The binder in this study covered a mixed patch of strands, loops and helix on a RimJ/RimL family N-acetyltransferase from Georgenia, where hydrophobic side chains lie among charged ones and exposed backbone. All the structures and outcomes described here were computed, not measured.

Target: MAGPLHVRAARPDDAVALAELHVRCWRETYAQGVPEPVYARMEEEAPARWARRLEDPDAGTTWVGTVRETGELAGFSRAEATGPGELRPLLLAGLYVLARWHGQGLGGALLEHAVGDAPAYLWVAEGNERAQRFYERAGFSLTGERRVEERFGGIADLRMVR

Starting binder: MKEYRLRSGDLEIIIRVEPSSRIPGHFEVRLYFLFRGRLVHVYRFYVSSERPLRSILREFAEDARERGYDRIAEELLKV

Here is the predicted structure of the unmutated complex.
């Protein structure tokens, strides 16, 4: 990837920055659909959760997009291997890019690092048409499955598979 | 299975590349980072060929160089 952004594997010392990035991306993605108390809880718990994830030897790699000039995190992705009998061998567990960095190819680079061209599935927020079109261009299709996440204030996700 | 061991000072990186049984046509790559003999981190990812593998290892080499591990960075580029 050329230009102002660079992709690298996250390091354990990225935990605090990833926690902040994750919450900011959620606020941009879900806006009014997630209650403020949920965001407050995420802000409190996310640093420790990211620290554990980044230090877990069995966790998959988290990839980060960084601003070359400042080192600031602009986005992240991660995938998890699924169990036997699952729909696909990889789950794209997260892919987020801050809105100010959209349109510069970072999402595609993060997707490529997390899952490559392998078969995978994901859940995308219902109503996030930008993300759905992005995944469609990458070969994913909606399955018709929908789930509601009670712990996040009842937001709904749609399953896509490739 | 291929295995590479890279060492410079207190840092050692063991790279294992194996055909994936879960993802046909892909390899599972694991990078084990050891500091003073203690495992401190593991990276795991999948690649379909040597080209994406070399691209990712180049990124690790850039990170290693920024942290002062020039020899490890050079060896990463040779894998």
């Amino acid at each position: 990837m050329a230009g102002p952004l660079h992709v690298r594997a996250a390091r354990p010392d990225d935990a605090v920055a990833l926690a902040e990035l994750h919450v900011r991306c959620w606020r941009e993605t879900y806006a009014q659909g997630v209650p403020e108390p949920v965001y407050a809880r995420m802000e409190e718990e996310a640093p420790a959760r990211w620290a554990r994830r980044l230090e877990d030897p069995d966790a998959g790699t988290t990839w980060v997009g960084t601003v070359r000039e400042t080192g600031e995190l602009a986005g992240f992705s991660r995938a998890e291997a699924t169990g036997p009998g699952e729909l696909r061998p990889l789950l794209l567990a997260g892919l987020y890019v801050l809105a100010r960095w959209h349109g510069q190819g970072l999402g595609g680079a993060l997707l490529e690092h997390a899952v490559g061209d392998a078969p995978a599935y994901l859940w995308v927020a219902e109503g996030n048409e930008r993300a759905q079109r992005f995944y469609e261009r990458a070969g994913f299709s909606l399955t018709g499955e929908r789930r509601v996440e009670e712990r996040f204030g009842g937001i709904a996700d749609l399953r896509m598979v490739r | 299975m291929k295995e590479y061991r890279l060492r410079s000072g207190d840092l050692e990186i063991i790279i294992r590349v194996e055909p994936s049984s879960r993802i046909p046509g892909h390899f599972e790559v694991r990078l084990y980072f050891l500091f003073r003999g203690r495992l401190v981190h593991v990276y795991r990812f999948y690649v379909s060929s040597e080209r994406p593998l070399r691209s990712i290892l180049r990124e690790f080499a850039e990170d290693a160089r920024e942290r002062g591990y020039d020899r490890i960075a050079e060896e990463l580029l040779k894998v």

Substitutions always refer to the binder. Each candidate was built on the current lead, initially the starting design, and compared with it.

## Candidate 1: I23V

I23, in a binder loop, rested against the target's P89, L90 and A118. Shortening it to valine was predicted to be neutral, and the lead stayed. V23 kept P89 and L90, suggesting that the A118 contact was dispensable.

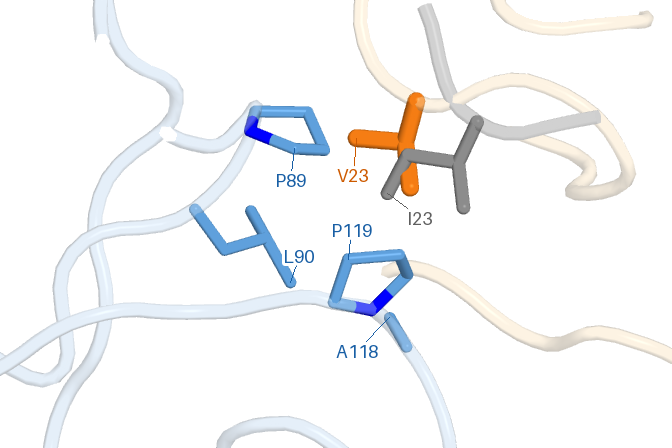
I23V beside target P89, L90 and A118, with the old side chain in gray, the new one in orange and target residues in blue. Here and below, any dashes link polar atoms that lie close in one sampled model; some don't hold up in repeat predictions, and the text doesn't count them.

## Candidate 2: R67W

On the binder's first helix, R67 formed a salt bridge with target D13 while lying against the similarly charged R11. With tryptophan there, predicted binding was far weaker. No reliable bound arrangement emerged, so lost charge and added bulk were both possible causes.

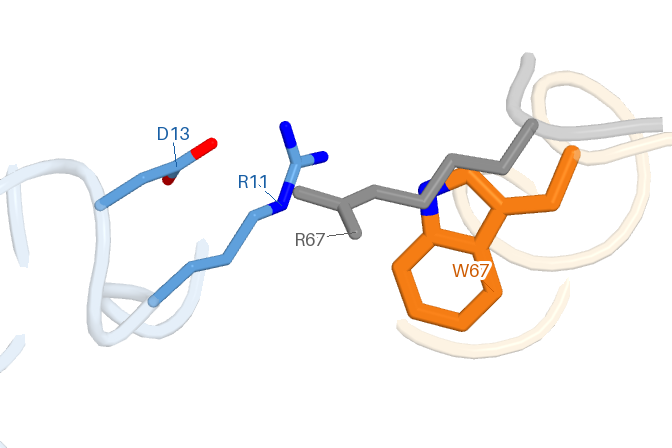
R67W with target R11 and D13.

## Candidate 3: R44Y and E59T

R44, on the binder's fourth strand, hydrogen-bonded to target T61 and the backbone of D58. E59, on the first helix, hydrogen-bonded to target H113. The pair ranked higher and became the current lead. Y44 lay along the target's D58–G60 loop, still bonded to D58 and T61, while T59 touched target R8. Neither substitution could be credited alone.

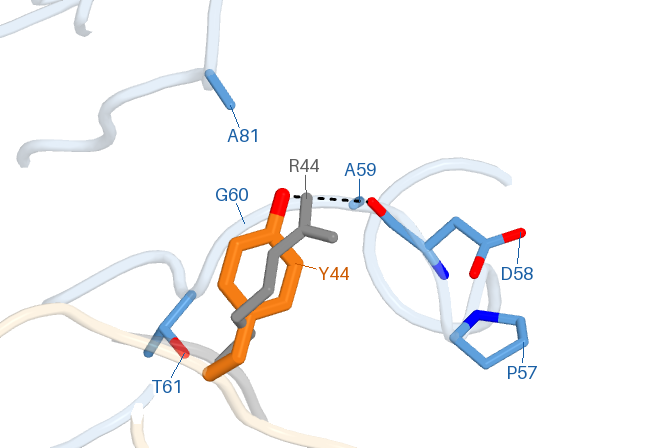
R44Y along the target's P57–T61 stretch.

## Candidate 4: Y44K

The tyrosine just installed along that loop was next exchanged for lysine. This candidate was predicted to bind better and took the lead. K44 kept the D58 contacts and restored a backbone-to-backbone hydrogen bond with target T61, while binder R30 gained a salt bridge to D58. A flexible, positive side chain may suit this acidic loop better than a ring.

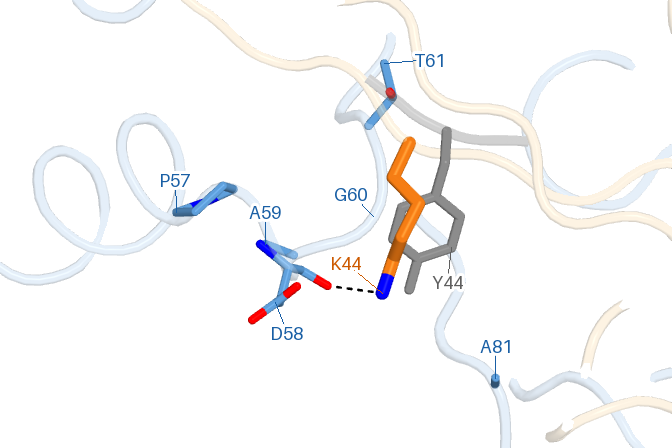
Y44K near target D58, G60 and T61.

## Candidate 5: R30Q and Y43H

From the third strand, R30 reached target D58 and the backbone of P57. Y43, on the fourth, covered target A9 and T61 and hydrogen-bonded to the A10 backbone. The predicted effect was strongly negative. Q30 made no lasting contact, H43 held only T61, and binder K44 let go of D58. Lost charge pairing and reduced hydrophobic cover could both have contributed.

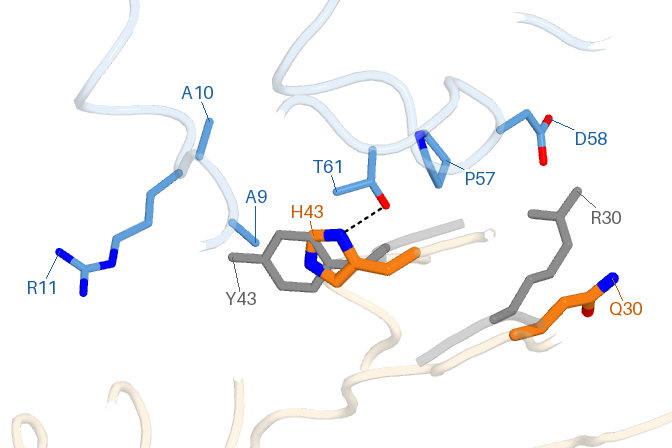
Y43H and R30Q with target A9, A10, P57, D58 and T61.

## Candidate 6: E66R

E66, on the first helix, only grazed target H6. Reversing its charge was predicted to be highly deleterious. The binder settled in a different orientation, with R66 brushing target L87, a shift that the local contacts did not explain.

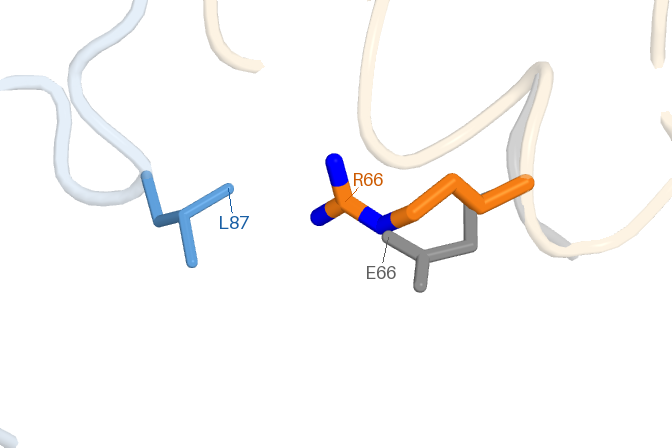
E66R near target L87, with the previous binder superimposed on the new pose.

## Candidate 7: F45L

F45, on the fourth strand, sat against target W63. The leucine version ranked far lower. L45 still reached W63, but neighboring binder Y43 lost target T61. An aromatic ring probably fits the tryptophan better and helps seat the strand.

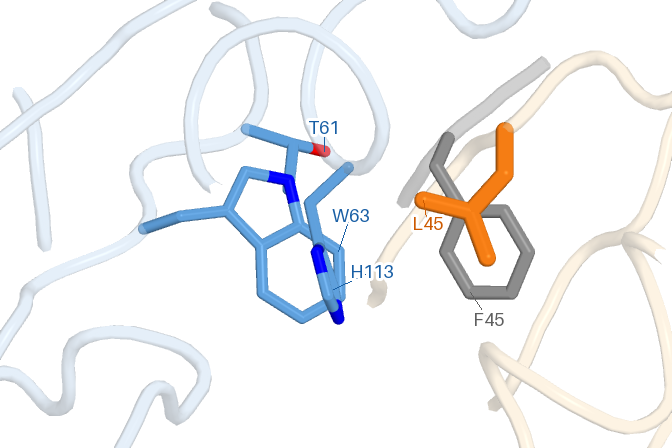
F45L beside target T61, W63 and H113.

## Candidate 8: K44R and V79I

K44 engaged target D58 and T61, whereas V79, at the binder's C-terminus, had no regular partner. Predicted binding was essentially unchanged, and the lead was kept. R44 reproduced the lysine's contacts and I79 stayed off the interface. Binder R30 lost its hold on the target loop at no apparent net cost.

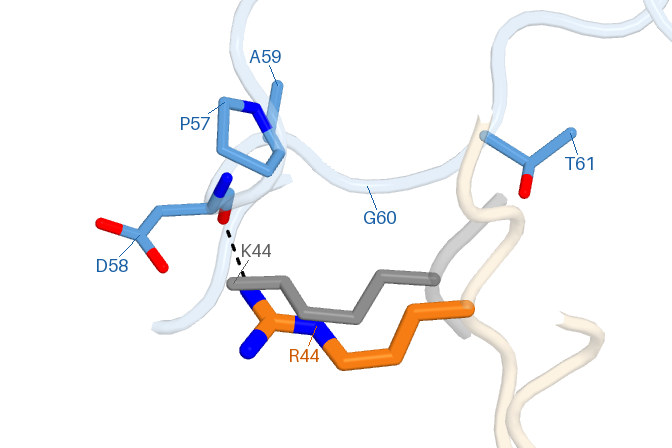
K44R alongside target D58 and T61.

## Candidate 9: Y43V

Y43, the binder's contact with target A9, A10 and T61, was now changed alone. The predicted effect was neutral, leaving the lead in place. V43 touched target A9 and W63, and binder H41 picked up the hydrogen bond to the A10 backbone. A smaller hydrophobic residue apparently sufficed here.

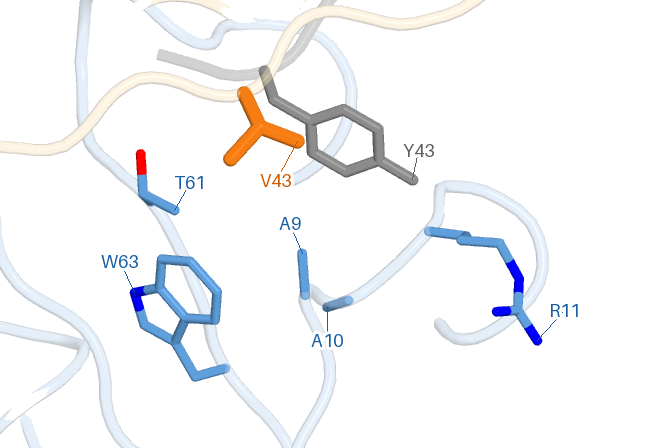
Y43V among target A9, A10, T61 and W63.

## Candidate 10: R30Q and K44Q

R30 and K44 both contacted target D58, and both became uncharged glutamine. This design was predicted to bind much worse. Q30 disengaged, and Q44 retained only its backbone's bonds to target T61. Removing both positive charges likely left the acidic loop without a partner.

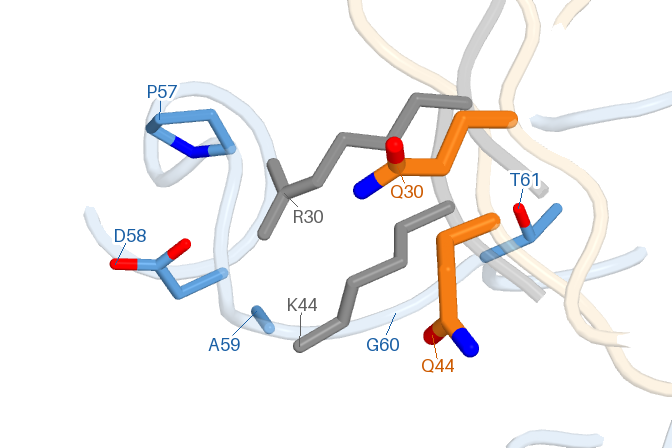
K44Q and R30Q facing target P57, D58 and T61.

## Candidate 11: I23V and H41E

In the current lead, I23 touched target P89 and L90, and H41, on the fourth strand, touched target P12. Predicted binding was stronger, and both substitutions were carried forward. V23 kept its partners, binder P24 joined it at P89, and E41 lay against target R11. Since I23V had been neutral earlier, the glutamate was the likelier contributor, perhaps through charge attraction, although no salt bridge appeared.

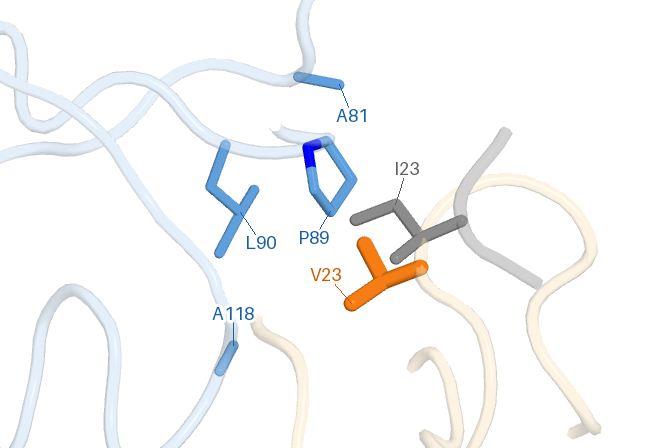
I23V with target A81, P89, L90 and A118.

## Candidate 12: R22K

The binder's loop residue R22 leaned on target A81 and hydrogen-bonded to the T82 backbone. Lysine ranked about level and was not adopted. K22 kept A81 but dropped the hydrogen bond, which therefore seemed to matter little.

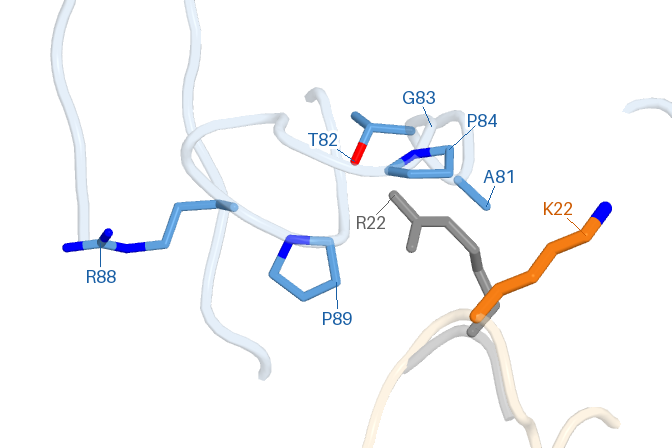
R22K near target A81 and T82.

## Candidate 13: K44F and F60Y

K44 held target D58 and T61, while F60, on the first helix, nestled against target A9 and W63. Together the substitutions were predicted to be severely deleterious, and no dependable complex was obtained. Phenylalanine cannot make lysine's side-chain hydrogen bonds, and tyrosine adds a hydroxyl at a hydrophobic spot, but the two effects could not be separated.

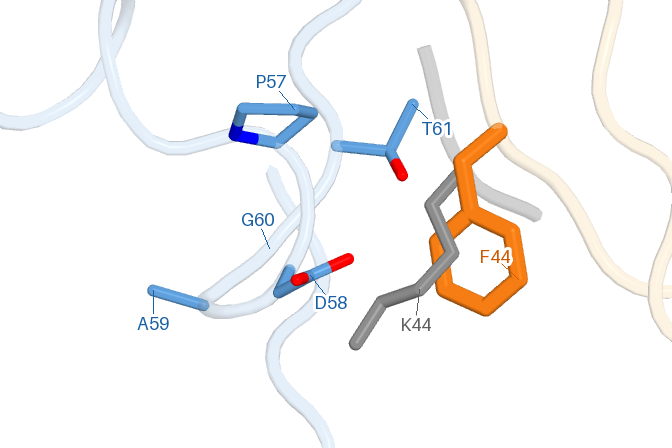
K44F beside the target's P57–T61 stretch.

## Candidate 14: V23A

V23, lying against target P89 and L90, was trimmed to alanine. The candidate ranked lower. A23 reached only P89, and binder P24 lost its contact there. Given that isoleucine and valine had been interchangeable, alanine probably fell below the size needed to reach L90.

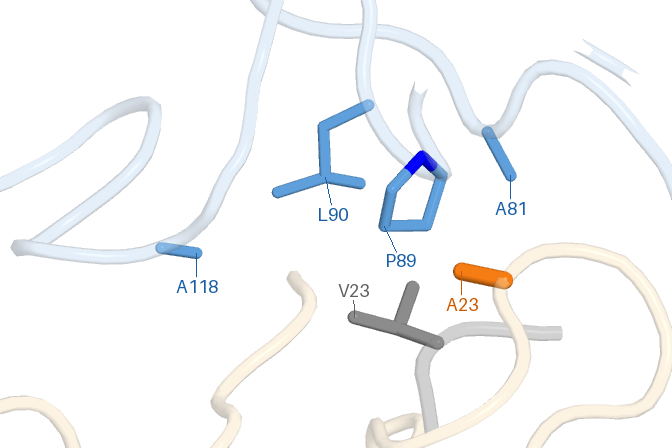
V23A next to target P89 and L90.

## Candidate 15: I56R and E66R

Both positions lie on the first helix, where I56 touched target W63 and E66 skimmed target H6 and R68. The predicted effect was positive, making this the current lead. R56 kept W63, hydrogen-bonded to the backbone of target E112 and H113, and formed a salt bridge with E112. R66 hydrogen-bonded to H6. E66R alone had ranked far lower on an earlier lead, so R56 may have anchored the helix enough to accommodate it.

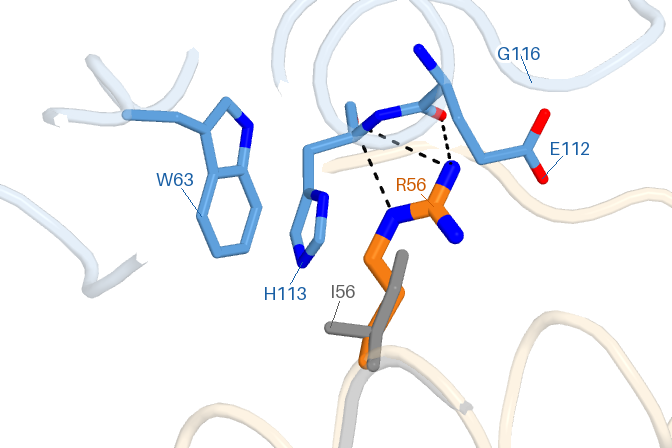
I56R with target W63, E112 and H113.

## Candidate 16: R30I and Y46V

R30 bound target P57 and D58, and Y46, on the fourth strand, covered target A81 and L90. Predicted binding became much weaker. Neither replacement kept a consistent contact, and binder V23 lost L90 too. The shorter side chains presumably could not span the gap, though their separate costs were unknown.

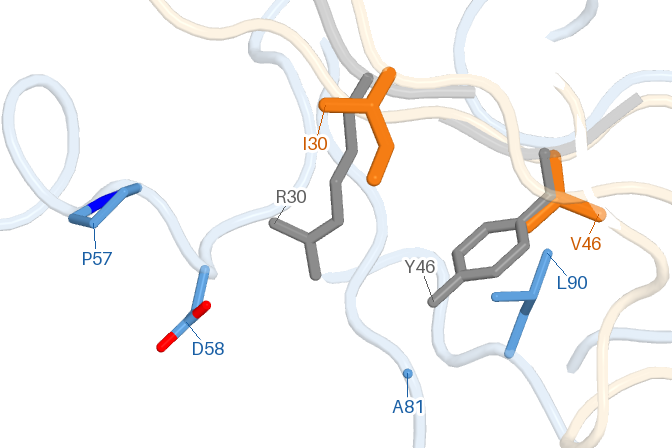
R30I and Y46V with target P57, D58, A81 and L90.

## Candidate 17: K44R and T59S

K44 contacted target D58 and T61, while T59 now rested on target W63 and H113 and hydrogen-bonded to the latter. The pair ranked far below the lead. R44 again matched lysine's contacts, though binder R30 lost its salt bridge. S59 kept the hydrogen bond but lost the packing. With K44R tolerated in candidate 8, threonine's missing methyl group was the likelier cause.

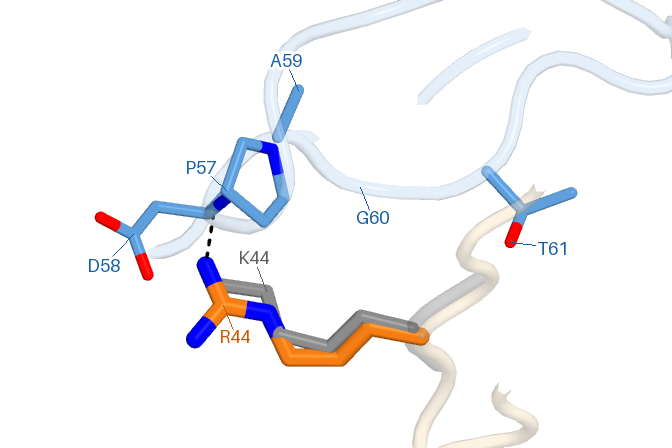
K44R near target P57, D58 and T61.

## Candidate 18: F60I and R66F

F60 sat against target A9 and W63, and R66 hydrogen-bonded to target H6. The resulting design was predicted to bind far worse. Neither I60 nor F66 maintained contact with the target. Isoleucine may have been too short to replace the ring, and phenylalanine could not supply the hydrogen bond, so either could have been responsible.

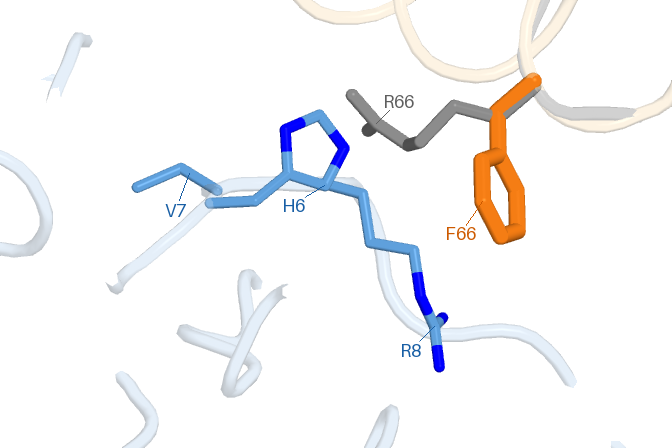
R66F beside target H6, V7 and R8.

## What this target wants from a binder

Candidate 15 was the best design overall. It carried I23V, H41E, R44K, I56R, E59T and E66R, and ranked far above the start, with a confidently predicted interface.

Final binder: MKEYRLRSGDLEIIIRVEPSSRVPGHFEVRLYFLFRGRLVEVYKFYVSSERPLRSRLRTFAEDARRRGYDRIAEELLKV

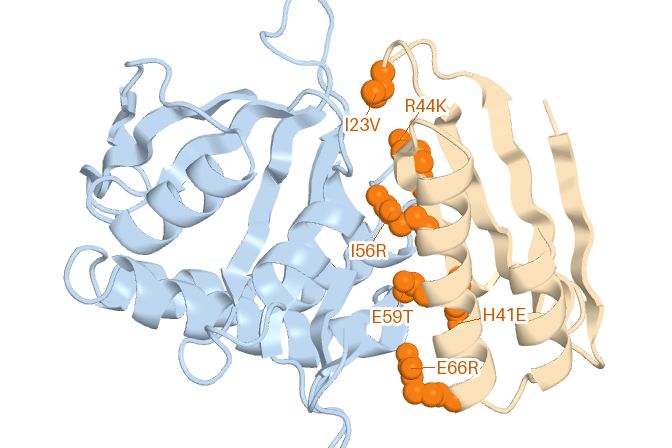
The final complex, with the target in pale blue, the binder in pale orange and side chains that differ from the start as orange spheres.

The predictions favor a hydrophobic center around target W63 and A9. Binder F45 had the most direct support, with F60 and T59 implicated through paired substitutions, while position 43 accepted tyrosine or valine. At target P89 and L90, they favor valine or isoleucine at binder position 23, with Y46 also covering L90.

Around that center, they favor complementary charge. Binder R30 and a lysine, or in some contexts arginine, at 44 faced target D58, with the backbone of 44 bonded to target T61. Binder R56 paired with target E112, and E41 and D63 flanked target R11.

The changes to avoid, on these predictions, are leucine at binder position 45, alanine at 23, tryptophan at 67 and removing both positive charges near target D58. Arginine at 66 was favored only in the company of R56, a reminder that a substitution's predicted effect can depend on the rest of the binder.